Researcher: The target is a DUF3067 family protein, with this sequence: MEKARLRLSRTFETPSISGQELRDLIVEKWGRSYDTRLHKRGQRMYLQIMWKFLEQRSFHLNENEYQAQLDAVAEYLTLWRVGPTVRAAIRSAPPRGPGYTGGGGARAVSIPLDVQVDGARSGEWDSF

The starting nanobody, numbered sequentially along its chain, is: EVQLVESGGGLVQAGGSLRLSCVASGINIEDYMMAWYRQPPGNERDWVATILDGFTLYADSVKGRFTVSRDNAKNTLYLQMNSLEPEDTATYYCWDQFHSIWGQGTLVTVSS

All structures and binding effects here are computed rather than measured, and may be mistaken.

Tell me whether the binder's M33S variant gains or loses affinity for the target.

Modeller: It is predicted to lose a great deal. M33, in the binder's CDR1, rests against the target's helical residues V73 and Y76. With serine there, no reliable bound arrangement emerges. Serine is probably too short and polar to cover that hydrophobic patch.

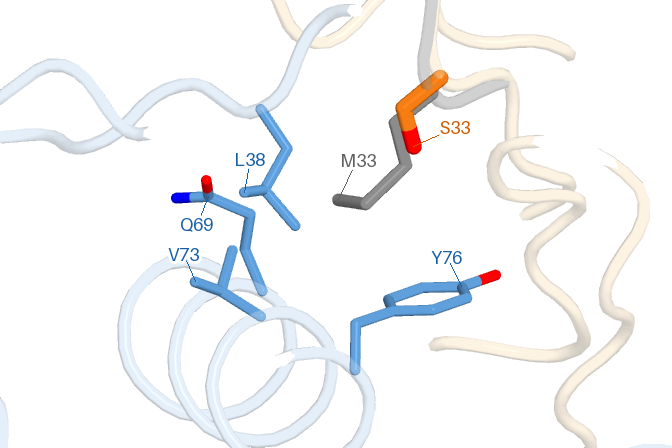
M33S laid onto the earlier design's pose, with the old side chain gray, the new one orange, and target residues L38, Q69, V73 and Y76 blue. Dashes in these pictures mark polar contacts in a single prediction; a bond that most other predictions lack is treated as absent in the text.

Researcher: Does T56L, in CDR2, weaken the interaction?

Modeller: Yes, it weakens the modelled interaction, so the starting design remains the current lead. Threonine only grazes the target's Y76, W125 and F128, and leucine grazes Y76 alone. Such faint contacts don't readily explain the loss.

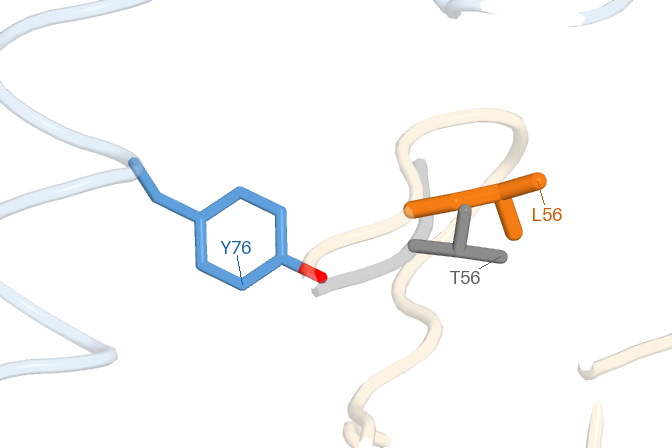
T56L beside target residue Y76.

Researcher: Is the M33Q variant a weaker or stronger partner for the target?

Modeller: Much weaker, the prediction suggests. Methionine's packing against target V73 and Y76 gives way to a complex that can't be placed with confidence. Glutamine is about as long as methionine yet fares badly, as serine does, so I infer that this site needs hydrophobic character and that reach alone is insufficient.

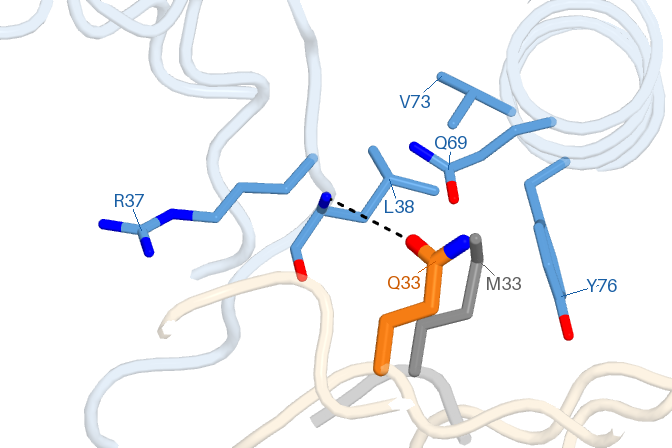
M33Q with target residues R37, L38, Q69, V73 and Y76.

Researcher: Rate F55V, in CDR2, as positive, negative, or null for affinity.

Modeller: Positive, as predicted affinity rises, and this variant becomes the current lead. Valine keeps the backbone hydrogen bond to target Y76 and the packing against Y76 and W125, but gives up W80. Elsewhere, binder D31 loses its backbone hydrogen bond with target K40, while binder Y32 and L52 part from target H39 and M45, respectively. Those losses don't explain a gain, though a less bulky residue may let the loop settle more comfortably.

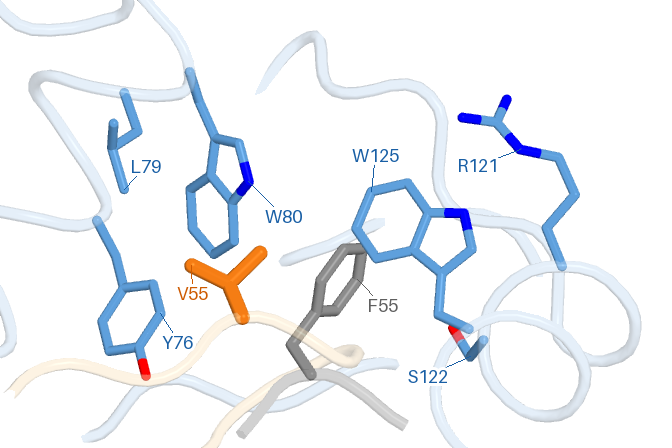
F55V with target residues including Y76, L79, W80 and W125.

Researcher: What's the verdict on W95H, in CDR3?

Modeller: Favourable: predicted binding improves, and the mutation joins F55V in the current lead. Tryptophan lies against target L61 and Q69, which the smaller histidine only brushes. Binder M33 gains contact with target A72, and binder T50 gains a backbone hydrogen bond to target Y76. Hydrogen bonds disappear from binder E44 to target N62, and from binder Q97 to the target's Q69 and L38 backbone. Removing the large ring perhaps lets the binder sit better against the helix carrying A72 and Y76.

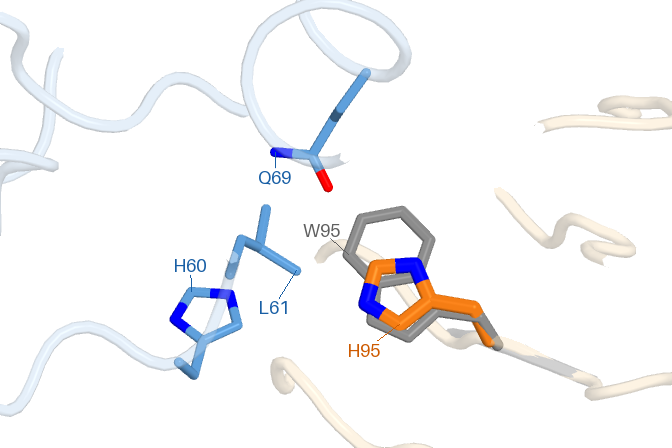
W95H with target residues H60, L61 and Q69.

Researcher: Does the V55I variant gain or lose affinity?

Modeller: Neither; computed affinity is about the same, and valine stays. Both residues contact target Y76 and make a backbone hydrogen bond to it, so the extra carbon seems to add little. Binder Q97 recovers its hydrogen bond to the target's L38 backbone, without a clear benefit.

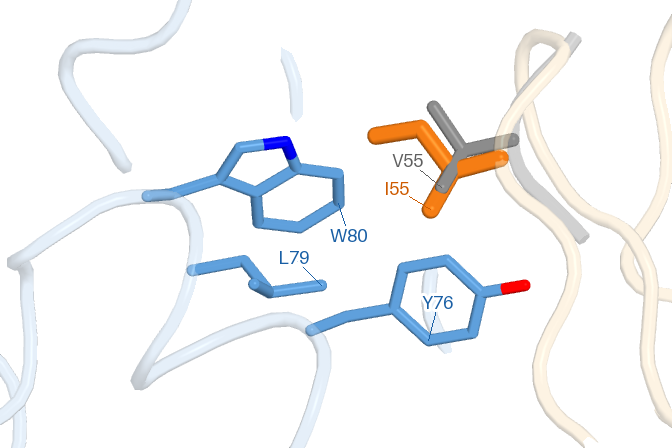
V55I with target residues Y76, L79 and W80.

Researcher: Does Q97N, in CDR3, weaken the interaction?

Modeller: No, the modelled interaction tightens, and Q97N is carried forward. Glutamine hydrogen-bonds to the target's T36 backbone and leans on R37 and Q69. Asparagine keeps the T36 bond and R37 contact, and adds hydrogen bonds to the target's L38 backbone and Q69. Being one carbon shorter probably positions its amide better between strand and helix.

Nearby, binder S100 switches its hydrogen bond from target H60 to R37, binder W102 gains contact with target E65, and binder M33 loses contact with target A72 and Y76.

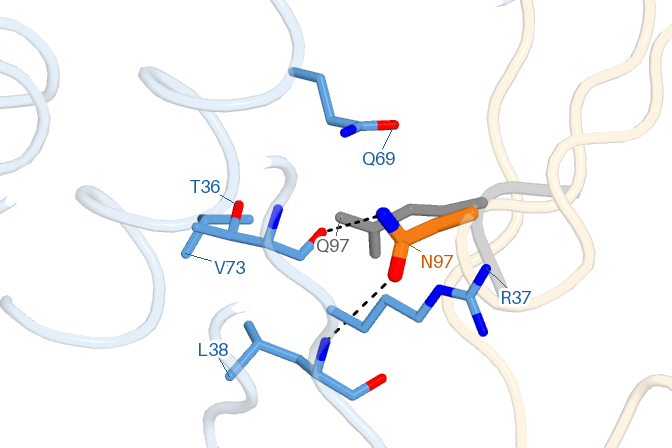
Q97N with target residues T36, R37, L38, Q69 and V73.

Researcher: Is the L57G variant a weaker or stronger partner?

Modeller: Far weaker, by prediction. L57, in the binder's CDR2, spans A72, E75 and Y76 on the target helix, and the glycine variant has no convincing docked position. Glycine removes the side chain and makes the backbone more flexible, and either could contribute.

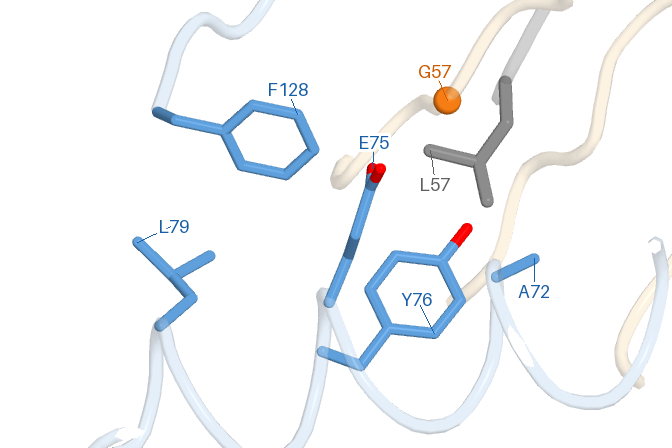
L57G with target residues A72, E75, Y76, L79 and F128.

Researcher: Rate S100R, in CDR3, as positive, negative, or null.

Modeller: Null, most likely, with predicted affinity about level, so serine stays. Both residues touch target H60, but serine's hydrogen bond to target R37 is replaced by two positive charges close together. Meanwhile, binder D31, Y32 and M33 regain their contacts with target K40, H39 and Y76, respectively. Those gains may offset the repulsion.

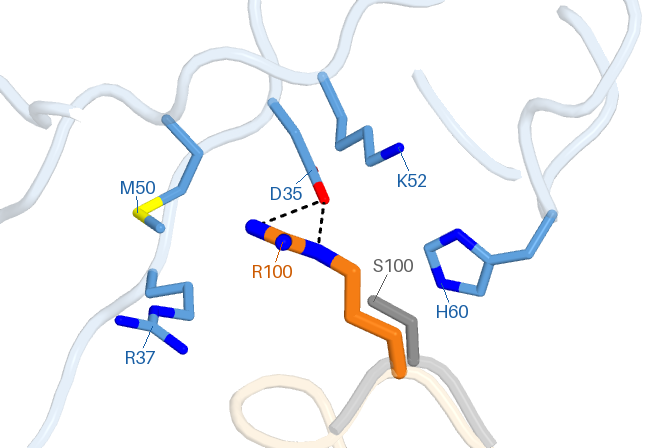
S100R with target residues including D35, R37 and H60.

Researcher: What's the verdict on T50L, in CDR2?

Modeller: Unfavourable, with much weaker predicted binding. Threonine sits against target Y76 and makes a backbone hydrogen bond to it, whereas leucine loses both and meets A72 instead. Binder M33 and W47 also come away from target V73 and A68, although binder D53 gains packing against target K40. The larger side chain may be wedging the binder off the helix.

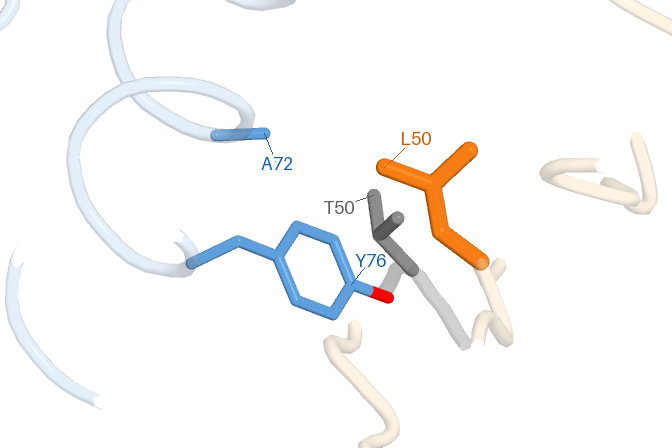
T50L with target residues A72 and Y76.

Researcher: Tell me whether the L52W variant gains or loses affinity.

Modeller: It is expected to lose affinity sharply. L52, in the binder's CDR2, nestles among target L38, Y76 and W80, with a backbone hydrogen bond to Y76. Tryptophan yields no dependable model of the complex, plausibly because its double ring is too large for that hydrophobic recess.

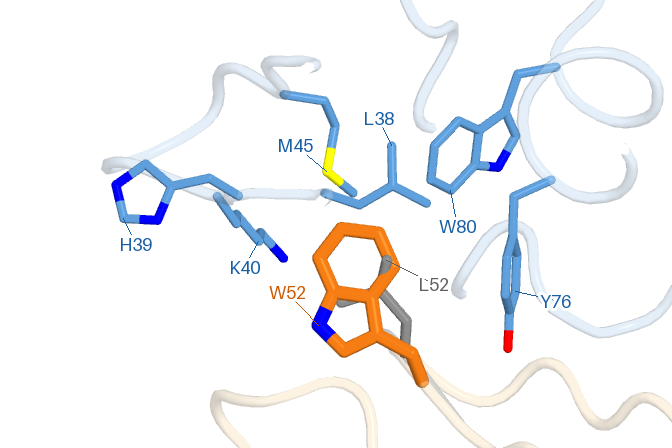
L52W with target residues including L38, M45, Y76 and W80.

Researcher: Does T56I weaken the interaction?

Modeller: No, the predicted interaction is essentially unaffected, and threonine stays. Either residue just skims target Y76, though binder S100 loses its hydrogen bond to target R37. Isoleucine branches at the beta carbon, like threonine and unlike leucine, which may suit the local backbone. That is tentative, since T56L belongs to an earlier background.

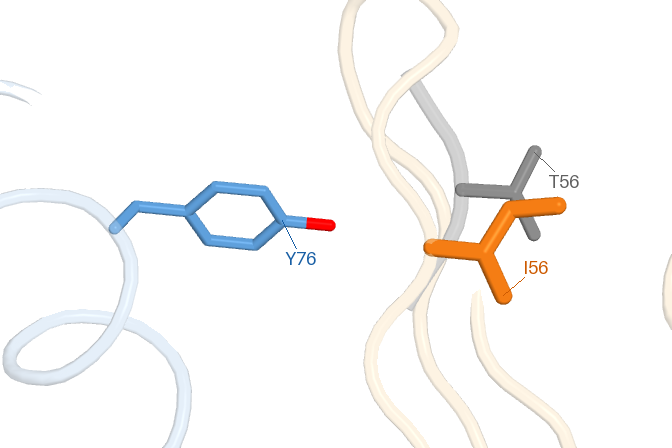
T56I beside target residue Y76.

Researcher: Is the F98W variant, altered in CDR3, a weaker or stronger partner?

Modeller: Weaker, it appears from the prediction. Tryptophan retains phenylalanine's backbone hydrogen bond to target R37 and its packing against R37 and H39. It also reaches target Q48, while binder S100 gains a hydrogen bond to target H60. The contacts don't account for the loss, and more of them need not mean a better fit.

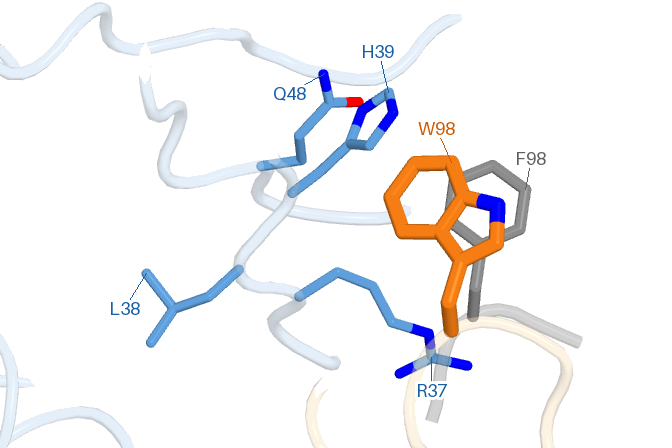
F98W with target residues R37, L38, H39 and Q48.

Researcher: Rate L57V as positive, negative, or null for affinity.

Modeller: Strongly negative, as modelled. Valine still meets target E75 and Y76 but no longer reaches A72, and binder S100 loses its hydrogen bond to target R37. Together with the glycine variant, this suggests that leucine's length matters for covering the helix.

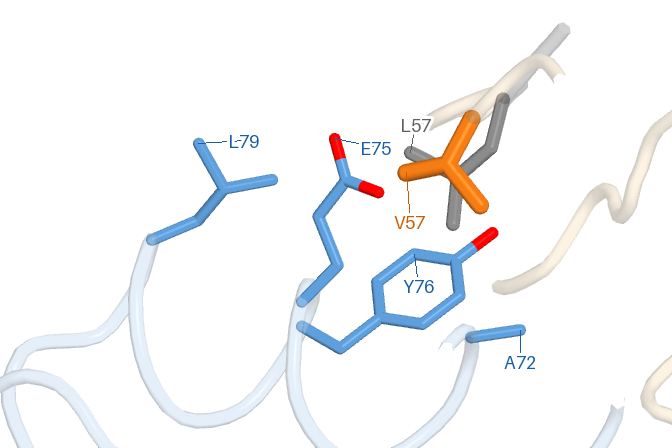
L57V with target residues A72, E75, Y76 and L79.

Researcher: What's the verdict on V55R?

Modeller: Neutral. Predicted binding hardly moves, so valine stays. Arginine keeps the backbone hydrogen bond to target Y76 but loses the packing there. Binder D31, Y32 and M33 regain target K40, H39 and Y76, respectively, while binder N97 and S100 lose their contacts with target R37. Every residue tried at binder position 55 keeps that backbone bond, which may be why quite different side chains are tolerated.

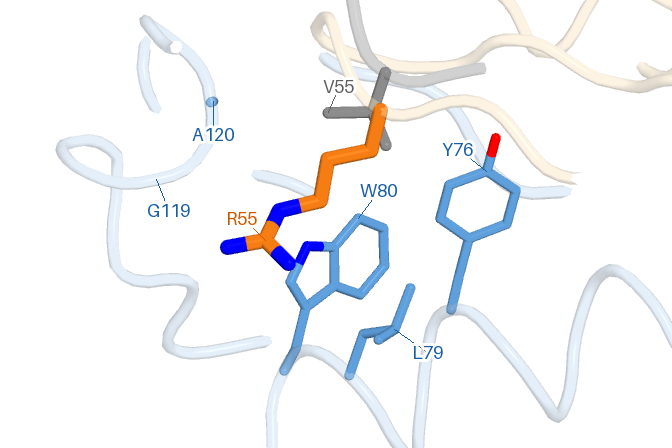
V55R with target residues including Y76, L79 and W80.

Researcher: Does the L52I variant gain or lose affinity?

Modeller: Neither; expected affinity is about unchanged, and leucine stays. Isoleucine preserves the contacts with target L38, Y76 and W80, including the backbone hydrogen bond, and adds M45. Binder D31 gains packing and a backbone hydrogen bond with target K40, and binder Y32 meets target H39. A hydrophobic side chain of the same size seems to fill the recess equally well.

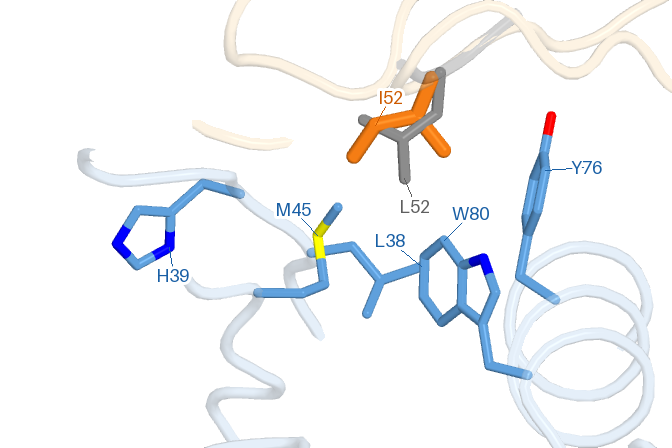
L52I with target residues L38, H39, M45, Y76 and W80.

Researcher: Does L52D weaken the interaction?

Modeller: Yes, it is predicted to weaken it severely. Where leucine fits against target L38, Y76 and W80, aspartate leaves no trustworthy binding geometry. Burying a charge among those hydrophobic residues would probably be costly.

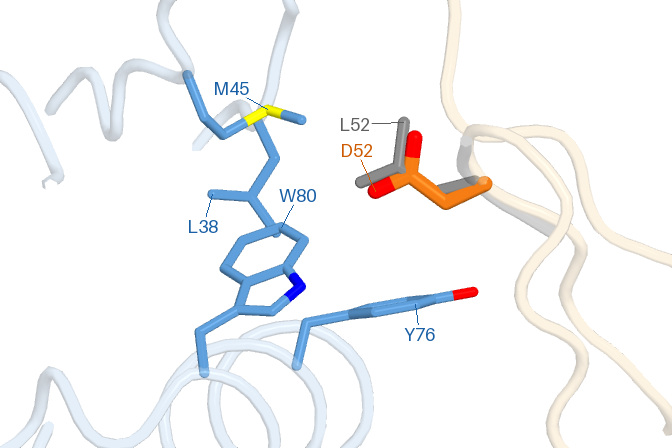
L52D laid onto the earlier design's pose, with target residues L38, M45, Y76 and W80.

Researcher: Which design comes out best overall?

Modeller: The one carrying F55V, W95H and Q97N, which has a confidently modelled interface and is predicted to bind far better than the start. Its sequence is: EVQLVESGGGLVQAGGSLRLSCVASGINIEDYMMAWYRQPPGNERDWVATILDGVTLYADSVKGRFTVSRDNAKNTLYLQMNSLEPEDTATYYCHDNFHSIWGQGTLVTVSS

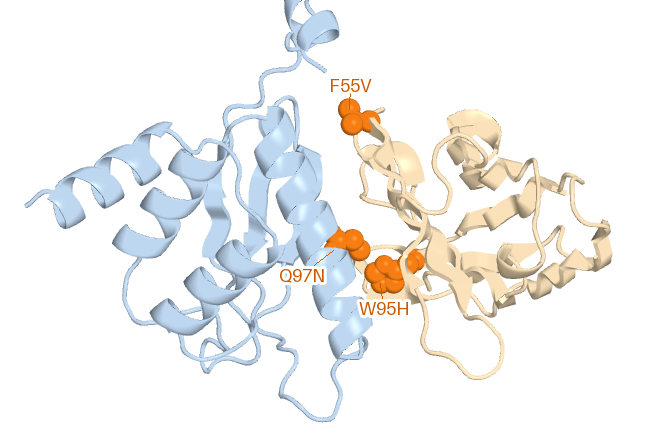
The whole final complex, with the target pale blue, the binder pale orange, and the side chains changed by F55V, W95H and Q97N as orange spheres.

Researcher: What does this target want from a binder?

Modeller: The predictions favour closely fitted hydrophobic side chains over the target's L38 and its helical surface from A72 to W80. On the binder, that means methionine at 33, leucine or isoleucine at 52, and leucine at 57, with a compact threonine at 50 beside target Y76. At binder position 55, valine is preferred to phenylalanine, and isoleucine or arginine does about as well as valine.

In CDR3, they favour histidine over tryptophan at 95, where it hydrogen-bonds to target H60 in the final design. Asparagine suits 97, linking the target's T36 and L38 backbone with Q69, and phenylalanine suits 98, against target R37 and H39. Salt bridges from binder R45 to target E65 and binder D53 to target K40 also feature, though no variant tests them.

The predictions argue against polar replacements at binder position 33, negative charge or a large ring at 52, shorter side chains at 57, leucine at 50 or 56, and tryptophan at 98. Overall, they favour side chains sized to their sites, with well-placed hydrogen bonds, over added bulk.